# Designing a nanobody against a Bacillus carrier domain-containing protein

The target is a carrier domain-containing protein from Bacillus, possibly just one domain of it: MSTLKTVKENLIQSVIASVLAVISEKGLKPVEELKIDGSPVEYAGDVGMFISALIELHDIFELNFEIDLNEVGTKFLTIESLVEYFMIRIVDEKI

The starting nanobody, numbered sequentially along its chain, is: QVQLVESGGGLVQPGGSLRLSCVASGFPVLFMDMNWFRQAPGKEREFVAGVRAVIANTYYADSVKGRFTVSRDDAKNTVYLQMNSLKPEDTGVYYCKRESKRPEKNLWGQGTQVTVSS

Backbone model:
């Protein structure tokens, strides 16, 4: 029986994997070098590449892009905070 | 790179069973509504069954309820259609479809033939 706990665990793992893969691609860094408490903007290389990553991630997750671009450079200080943002968005819109 | 590949079709006698697979590449199926359609010769494609993004609740055409079961395996990035108690009228090409709220992102597989015949 697939439980709500199992659904949430699968979702979290998929969100983490997608975030790391897209940030890795934009910044040309291996996924293994990305730390949960590290800066996604720095890993992506610059704010422009990070915005490109955010757009791609919203597309992957079937979410409308609703982030204020003036806040992008300061809103997501860590990979963890980026994952938490998407988890909240997906739960609110898909569950 | 983004594609859906169906498999598992074949020839089966009435009352038999088949399990179809739809393997997705280039995107995670977990985030998409995934549907099965079928098309008999000379007819239009018709909806068969589907599974919703994330929670994976399922829904079925009236003609297949109780006989077919759709499911999703996130680890294998695969959607299944278990078809039981097959009838000749189930004959057709079965297609997997990725459903998006943006129609330009909708995606079809190439299909797999199911033939139910004595």
């Amino acid at each position: 029986m697939s439980t709500l706990k199992t659904v949430k665990e699968n979702l979290i793992q998929s969100v983490i994997a997608s975030v790391l893969a897209v940030i890795s691609e934009k910044g040309l860094k291996p996924v293994e070098e990305l730390k949960i408490d590290g800066s996604p903007v720095e890993y992506a290389g610059d704010v422009g590449m990070f915005i490109s990553a955010l757009i791609e991630l919203h597309d992957i997750f079937e979410l409308n892009f609703e982030i204020d671009l003036n806040e992008v450079g300061t809103k997501f200080l860590t990979i963890e905070s980026l994952v938490e943002y998407f988890m909240i968005r997906i739960v609110d819109e898909k569950i | 790179q983004v594609q859906l590949v169906e498999s598992g079709g074949g020839l089966v006698q009435p009352g038999g069973s088949l399990r179809l697979s739809c393997v997705a590449s280039g995107f995670p199926v977990l985030f998409m509504d995934m549907n099965w359609f079928r098309q008999a010769p000379g007819k239009e494609r018709e909806f068969v069954a589907g599974v919703r993004a994330v929670i994976a609740n399922t829904y079925y055409a009236d003609s297949v309820k109780g006989r077919f079961t759709v499911s999703r395996d996130d680890a294998k990035n695969t959607v299944y259609l278990q078809m039981n108690s097959l009838k000749p009228e189930d004959t057709g090409v079965y297609y997997c479809k990725r459903e998006s709220k943006r129609p330009e992102k909708n995606l079809w597989g190439q299909g797999t033939q199911v033939t139910v015949s004595s």

All structures and outcomes here are computed by a prediction model, not measured, and real binding may differ.

## Round 1: L30I

L30I, in CDR1, makes the nanobody a better predicted binder. Ile30 rests against the target's Asn10 and Leu11, just as leucine did, and the binder's framework residue Asp74 now also touches Asn10. The two isomers differ in where they branch, so isoleucine may fit this helix surface more closely, though the contacts alone do not settle it. This variant becomes the working design.

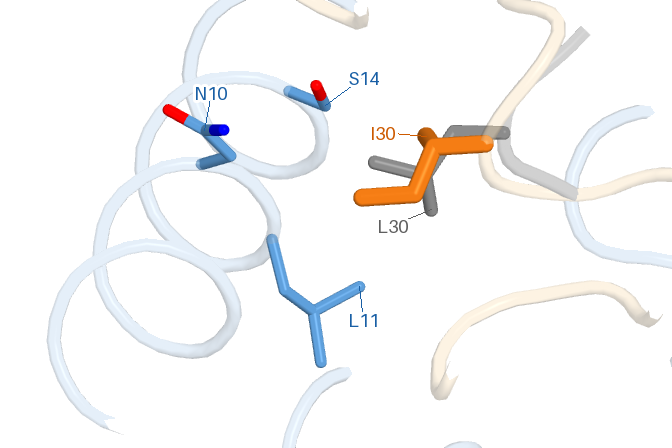
L30I beside the target's Asn10, Leu11 and Ser14, with the old side chain in gray, the new one in orange and target residues in blue. Only one of the repeated predictions is pictured each time, with dashes for its possible hydrogen bonds; the text goes by what most predictions agree on, which may be fewer bonds.

## Round 2: F31M + R102T

With F31M + R102T, the design is a far poorer predicted binder. The binder's Phe31 lay among the target's Leu11, Ser14, Val15, Ile60, Phe61 and Ile90. Methionine keeps only Phe61 and Ile90 and adds Lys94. In CDR3, Thr102 cannot continue the arginine's salt bridge to the target's Asp59. CDR2 also loses contacts with the target's Lys94 and Ile95. Either replacement could be responsible, and neither is kept.

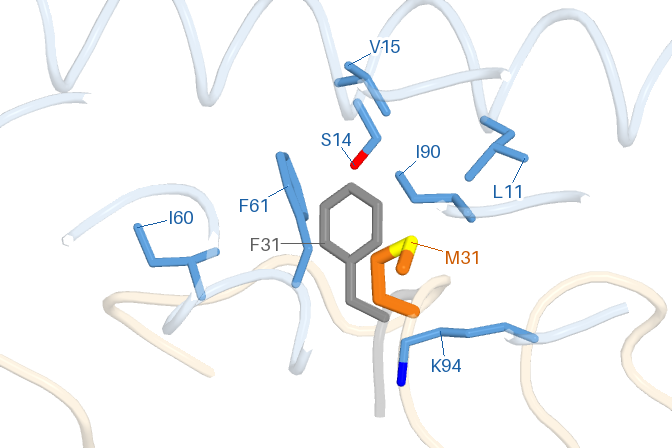
F31M among the target's Leu11, Ser14, Val15, Ile60, Phe61, Ile90 and Lys94.

## Round 3: S100N + R102K

The CDR3 pair S100N + R102K gives a much poorer predicted binder. Asn100 preserves serine's hydrogen bond to the target's Glu62, but Lys102, although positive, does not hold Asp59. The binder's Lys101 loses a backbone hydrogen bond to Glu62, and its Lys105 loses a hydrogen bond and packing with Asp59. Arginine's longer reach and broad guanidinium group may matter, but Asn100 could also be disturbing the loop. The working design stays as it is.

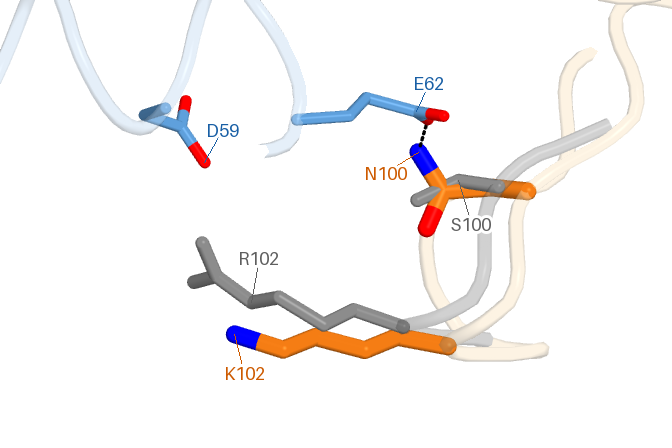
S100N + R102K with the target's Asp59 and Glu62.

## Round 4: R102L

R102L alone yields a poorer predicted binder and is dropped. The salt bridge to the target's Asp59 disappears, and leucine finds no lasting partner. Since no other contact changes, this is good evidence that the charge pair contributes: a hydrocarbon side chain has little to offer a carboxylate.

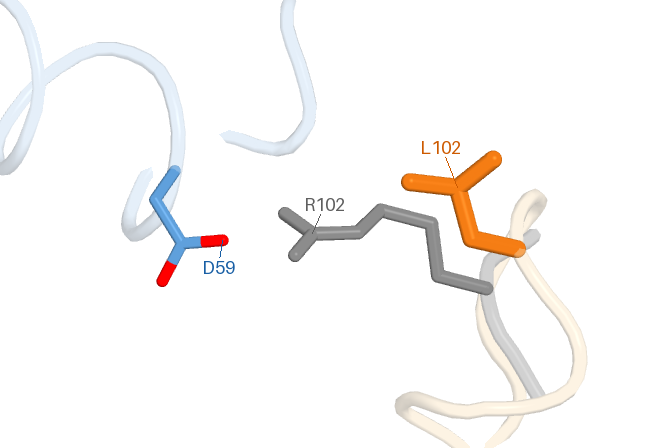
R102L near the target's Asp59.

## Round 5: F31H + K105R

F31H + K105R produces a better predicted binder. His31 touches fewer target residues than phenylalanine, retaining Ile60 and Phe61, but it forms a hydrogen bond to Ser14. In CDR3, Arg105 keeps lysine's packing against the target's Asp59, its hydrogen bond to that residue's backbone and its salt bridge to Glu62, while giving up the salt bridge to Asp59.

A ring with polar atoms may suit a hydrophobic patch bordered by a serine, but the credit cannot be divided between the replacements. Both enter the working design.

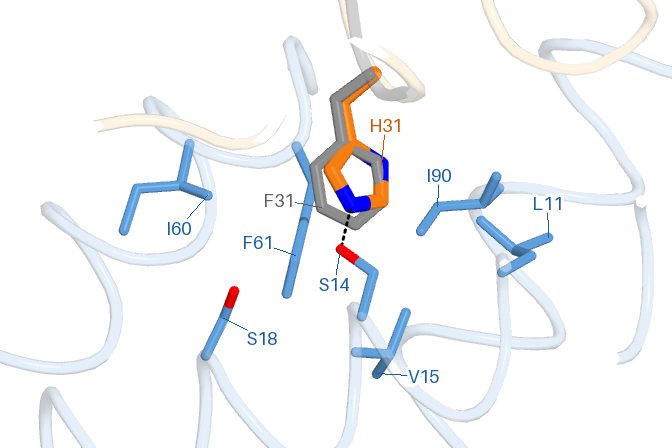
F31H with the target's Leu11, Ser14, Val15, Ser18, Ile60, Phe61 and Ile90.

## Round 6: I55N

A poorer predicted binder results from I55N in CDR2. Isoleucine leaned on the target's last residue, Ile95, whereas asparagine hydrogen-bonds to the backbone of Lys94. The binder's Val54 also gains contact with the target's Ile90. The new hydrogen bond, which must compete with water, apparently does not repay the lost hydrophobic contact. Ile55 stays.

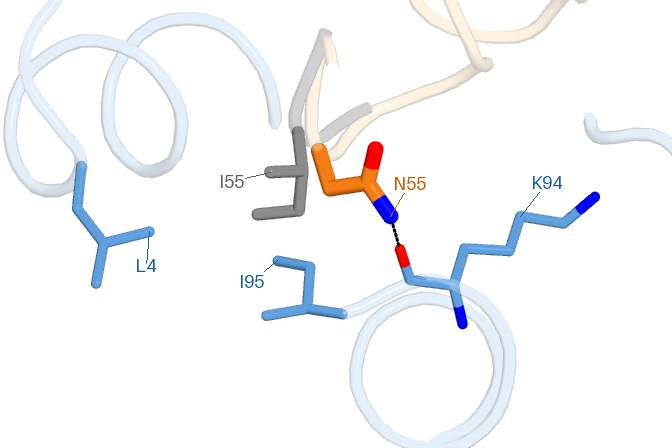
I55N beside the target's Leu4, Lys94 and Ile95.

## Round 7: R52K

After R52K, the nanobody is about as good a predicted binder as before. Neither arginine nor lysine at this CDR2 position makes a persistent contact with the target, and the charge is preserved, which probably explains the indifference. The working design retains Arg52.

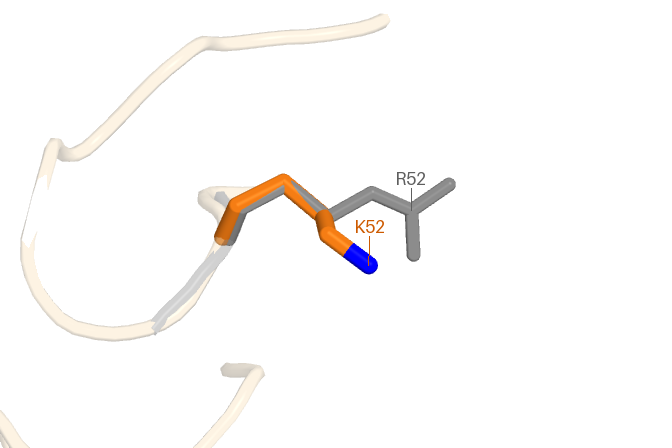
R52K, with no target residue close enough to be drawn.

## Round 8: V54A

V54A, also in CDR2, leaves a poorer predicted binder. Valine touched the target's Lys94 and Ile95, while alanine reaches only Ile95. Removing two methyl groups seems to leave the side chain too short to meet Lys94. The replacement is set aside.

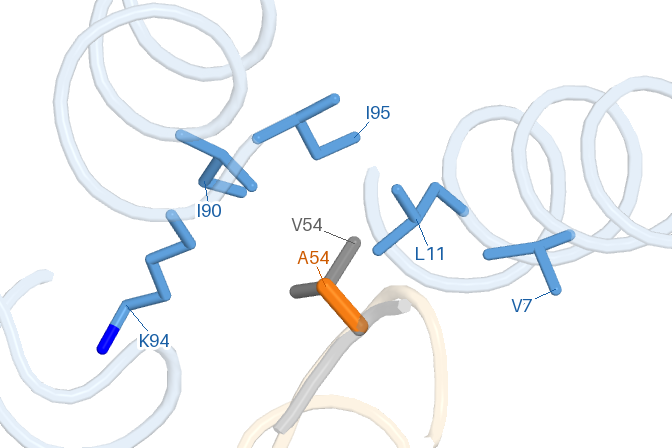
V54A with the target's Val7, Leu11, Ile90, Lys94 and Ile95.

## Round 9: S100H + R102N

The variant S100H + R102N is a far poorer predicted binder. The hydrogen bond from binder position 100 moves from the target's Glu62 to Asp59, and Asn102 has nothing to replace arginine's salt bridge. The binder's Arg105 gains a salt bridge to Asp59 but loses both the one to Glu62 and its hydrogen bond to the Asp59 backbone. The loss exceeds that with R102L, which suggests that the wider rearrangement adds to the cost. Neither replacement is carried forward.

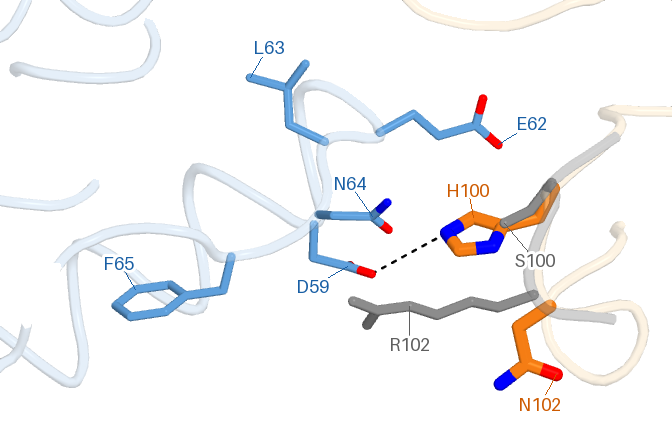
S100H + R102N beside the target's Asp59, Glu62, Leu63, Asn64 and Phe65.

## Round 10: N57D

N57D gives an essentially unchanged predicted binder. This CDR2 position forms no stable target contact as either asparagine or aspartate, so the added negative charge presumably has little to attract or repel. Asn57 remains in the working design.

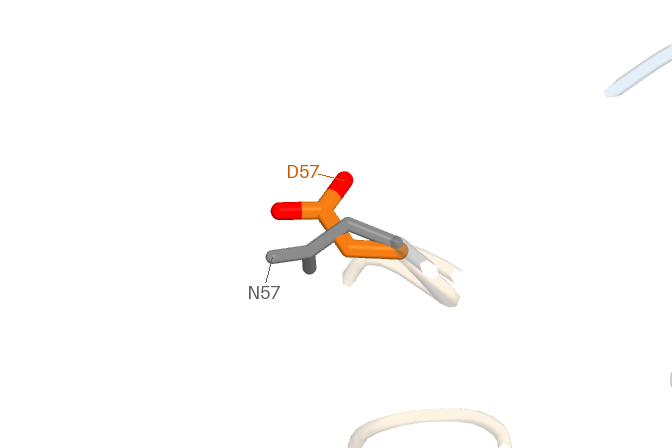
N57D, which has no target residue near enough to show.

## Round 11: H31F + M32S + N57D

Together, H31F + M32S + N57D make a much poorer predicted binder. Phe31 recovers its broad contact with the target's hydrophobic patch but cannot make histidine's hydrogen bond to Ser14. The binder's Met32 lay against the target's Glu62, which the short Ser32 only grazes. Asp57 again has no partner, and the binder's Lys101 gains a salt bridge to the target's Glu93.

Because N57D made little difference alone, the CDR1 replacements are the likelier cause, in unknown shares. All three are discarded.

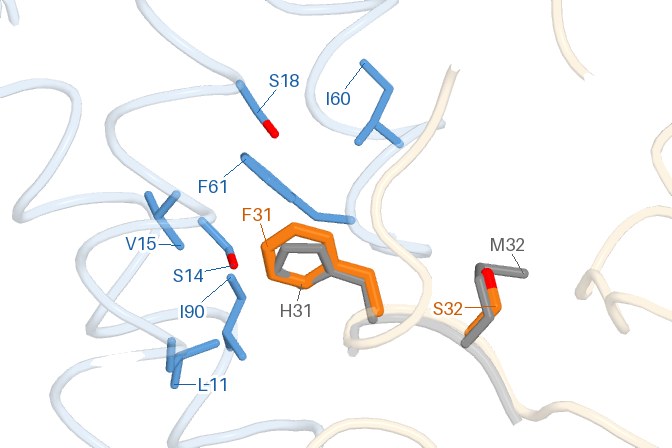
H31F + M32S with the target's Leu11, Ser14, Val15, Ser18, Ile60, Phe61 and Ile90.

## Round 12: M32Y + V54E + A56G

With M32Y + V54E + A56G, the nanobody is a better predicted binder. Tyr32 maintains contact with the target's Glu62 and adds hydrogen bonds to the backbone of Asp59 and Ile60. Glu54 keeps valine's contacts with the target's Lys94 and Ile95, extends to Ile90 and forms a salt bridge with Lys94. Position 56 stays clear of the target, though glycine may give CDR2 more freedom.

Elsewhere, the binder's His31 gains a backbone hydrogen bond to Lys94, Ile55 reaches the target's Leu4, and Asp74 hydrogen-bonds to Asn10. The binder's Lys101 also no longer sits close to the like charge of Lys94. Adding polar bonds while preserving packing plausibly explains the gain, though no single replacement is isolated. All three join the working design.

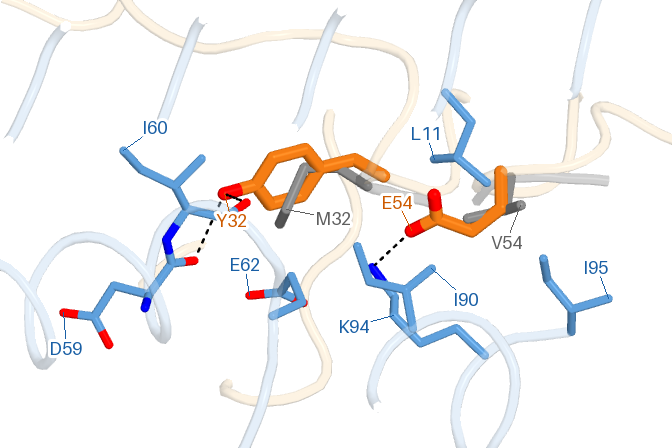
V54E + M32Y with the target's Leu11, Asp59, Ile60, Glu62, Ile90, Lys94 and Ile95.

## Round 13: I30Q + I55Y + R102H

I30Q + I55Y + R102H is a far poorer predicted binder. The model cannot place this variant reliably, so its contacts are unknown. It removes the binder side chains that met the target at three sites: Ile30 at Asn10 and Leu11, Ile55 at Leu4 and Ile95, and Arg102 at Asp59. Any of these losses could contribute, and the working design keeps all three residues.

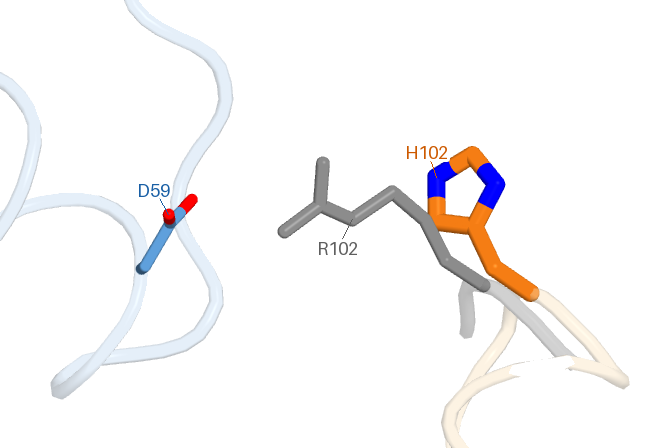
R102H near the target's Asp59, with the variant laid onto the earlier design's pose.

## Round 14: E54I + I55W

A much poorer predicted binder comes from E54I + I55W. Ile54 touches the target's Leu11, Ile90 and Lys94 but cannot form a salt bridge. Trp55 lies against the target's Leu4, Val7 and Lys8, and neither position now holds Ile95. The binder's Lys101 is again near Lys94, and Tyr32 loses its hydrogen bond to the Asp59 backbone. The extra hydrophobic surface appears not to compensate for these polar losses, and the pair is dropped.

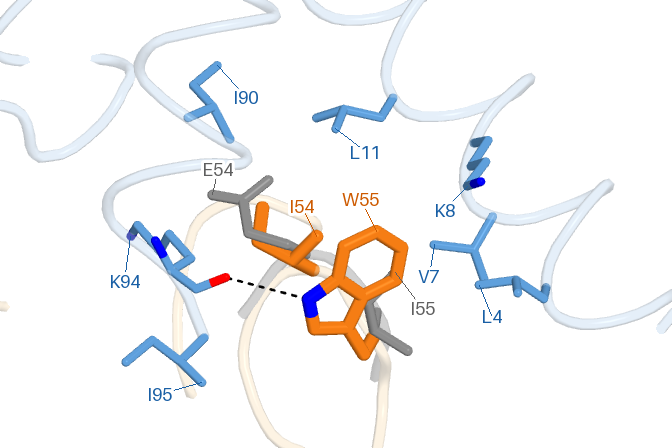
E54I + I55W among the target's Leu4, Val7, Lys8, Leu11, Ile90, Lys94 and Ile95.

## Round 15: I30L + S100T

Though chemically conservative, I30L + S100T yields a far poorer predicted binder. Leu30 still meets the target's Asn10 and Leu11, while Thr100 touches Glu62 without serine's hydrogen bond. The binder also loses Tyr32's bond to the Asp59 backbone, Ile55's contact with Leu4 and Asp74's packing against Asn10, although Arg105 gains a salt bridge to Asp59.

Round 1 already favored isoleucine at position 30, and threonine's extra methyl may add to the cost by misdirecting its hydroxyl. Neither replacement is kept.

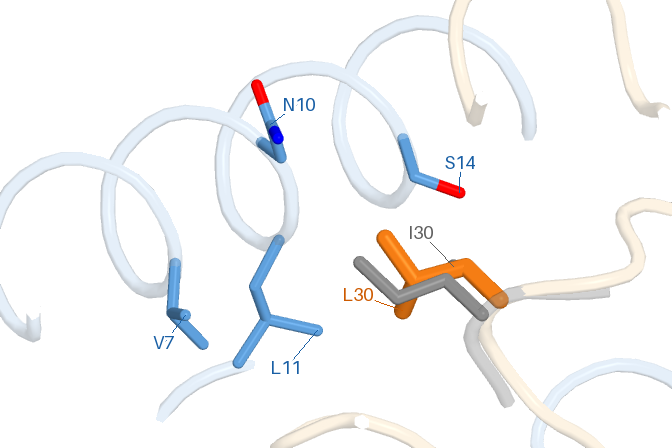
I30L beside the target's Val7, Asn10, Leu11 and Ser14.

## Round 16: Y32K + E54V

Y32K + E54V makes the design a poorer predicted binder. Lys32 keeps the hydrogen bonds to the backbone of the target's Asp59 and Ile60 and adds a salt bridge to Glu62. Val54 touches the target's Leu11 and Lys94 but gives up Ile90, Ile95 and the salt bridge.

Although the binder gains contacts from His31 to Ile60 and from Arg105 to Asp59, the round 12 gains at His31, Ile55 and Asp74 vanish, and Lys101 returns toward Lys94. Losing Glu54 seems the likelier cause, but Lys32 is not tested alone. The working design is unchanged.

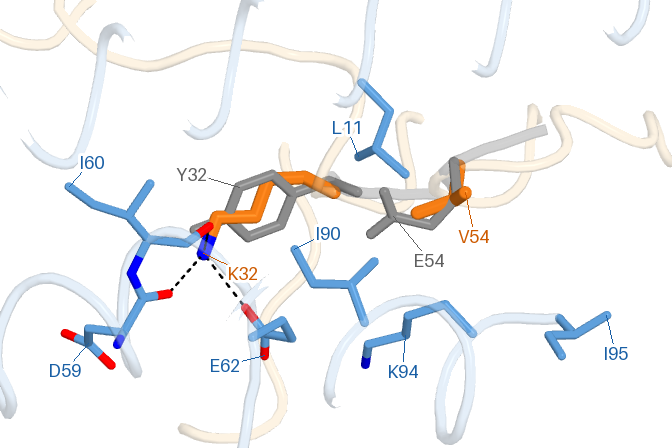
E54V + Y32K with the target's Leu11, Asp59, Ile60, Glu62, Ile90, Lys94 and Ile95.

## Round 17: I30H

On its own, I30H gives a far poorer predicted binder. No dependable arrangement of the complex emerges, so there are no new contacts to compare. The site against the target's Asn10 and Leu11 accepts isoleucine and, less well, leucine, which suggests that a flat, polar ring is the wrong shape or chemistry for it. Ile30 stays.

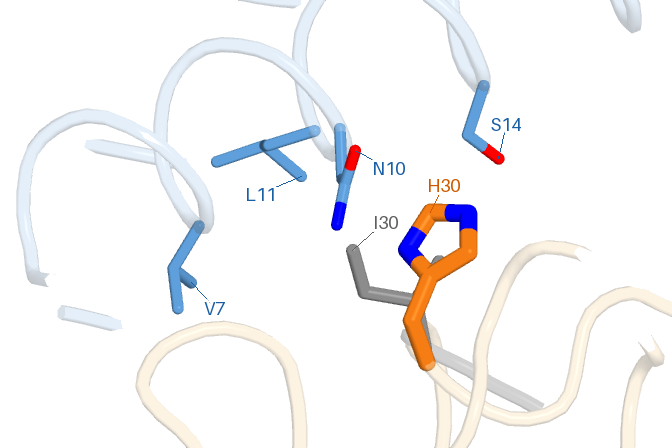
I30H near the target's Val7, Asn10, Leu11 and Ser14, with the variant laid onto the earlier design's pose.

## Round 18: E54Y

With E54Y, the nanobody is a much poorer predicted binder. Tyrosine preserves the contacts with the target's Ile90, Lys94 and Ile95 and adds Leu11, but the salt bridge is gone. The binder's Lys101 again approaches Lys94, His31 loses its backbone hydrogen bond to Lys94, Tyr32 loses its bond to the Asp59 backbone, and Ile55 leaves Leu4.

This single replacement supports a role for glutamate's charge, as rounds 14 and 16 suggest, though tyrosine's bulk may also hurt. Glu54 is retained.

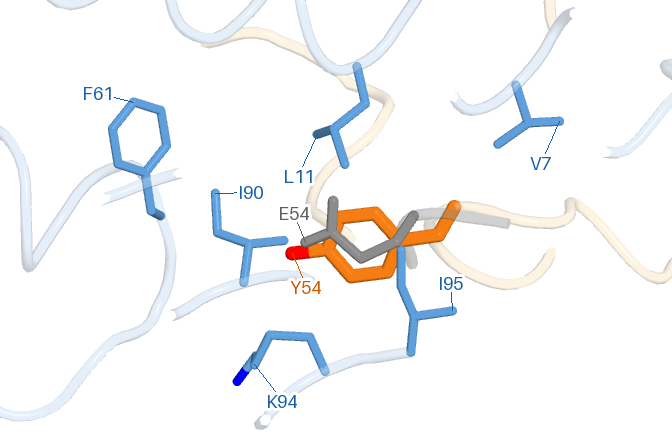
E54Y among the target's Val7, Leu11, Phe61, Ile90, Lys94 and Ile95.

## What this target wants from a binder

The best design overall is that of round 12, carrying L30I + F31H + M32Y + V54E + A56G + K105R. It is a far better predicted binder than the starting nanobody, and its interface is modelled with confidence.

Its sequence is: QVQLVESGGGLVQPGGSLRLSCVASGFPVIHYDMNWFRQAPGKEREFVAGVRAEIGNTYYADSVKGRFTVSRDDAKNTVYLQMNSLKPEDTGVYYCKRESKRPERNLWGQGTQVTVSS

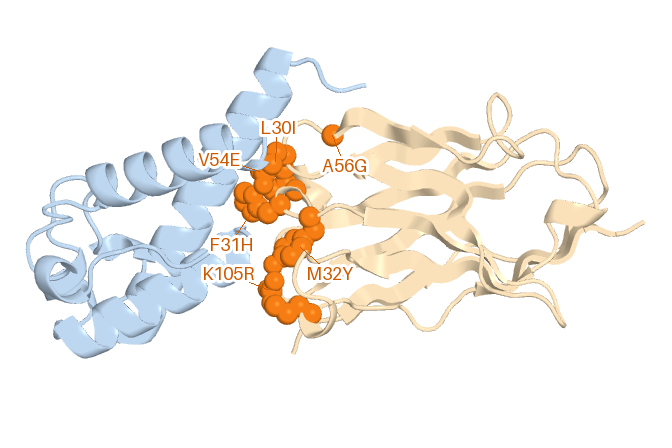
The final complex, with the target in pale blue, the binder in pale orange and the side chains that differ from the start as orange spheres.

In CDR1, the predictions favor a branched aliphatic side chain at position 30, with isoleucine the best of those tried against the target's Asn10 and Leu11. Pro28 rests on the target's Ile60, and the framework's Asp74 bonds to Asn10. They also favor side chains that combine packing with hydrogen bonding: His31 at the target's Ser14 and Phe61, and Tyr32 at Glu62 and the backbone of Asp59 and Ile60. Both arrived with other replacements, so their individual value is less certain.

In CDR2, the predictions favor glutamate at position 54, pairing with the target's Lys94 while lying against Ile90 and Ile95, and a medium-sized hydrophobic residue, Ile55, for Leu4 and Ile95. In CDR3, they favor positive charge and hydrogen bonding toward the target's acidic residues: Arg102 to Asp59, the small Ser100 and Lys101 to Glu62, and Arg105 to both.

The predictions disfavor replacing Arg102, putting histidine at binder position 30, removing the negative charge at 54 and exchanging Ile55 for asparagine. Larger side chains at 55 and 100 appear only in poorer predicted binders, though always alongside other changes. The mild replacements tried at 52 and 57, which make no lasting target contact, have little effect.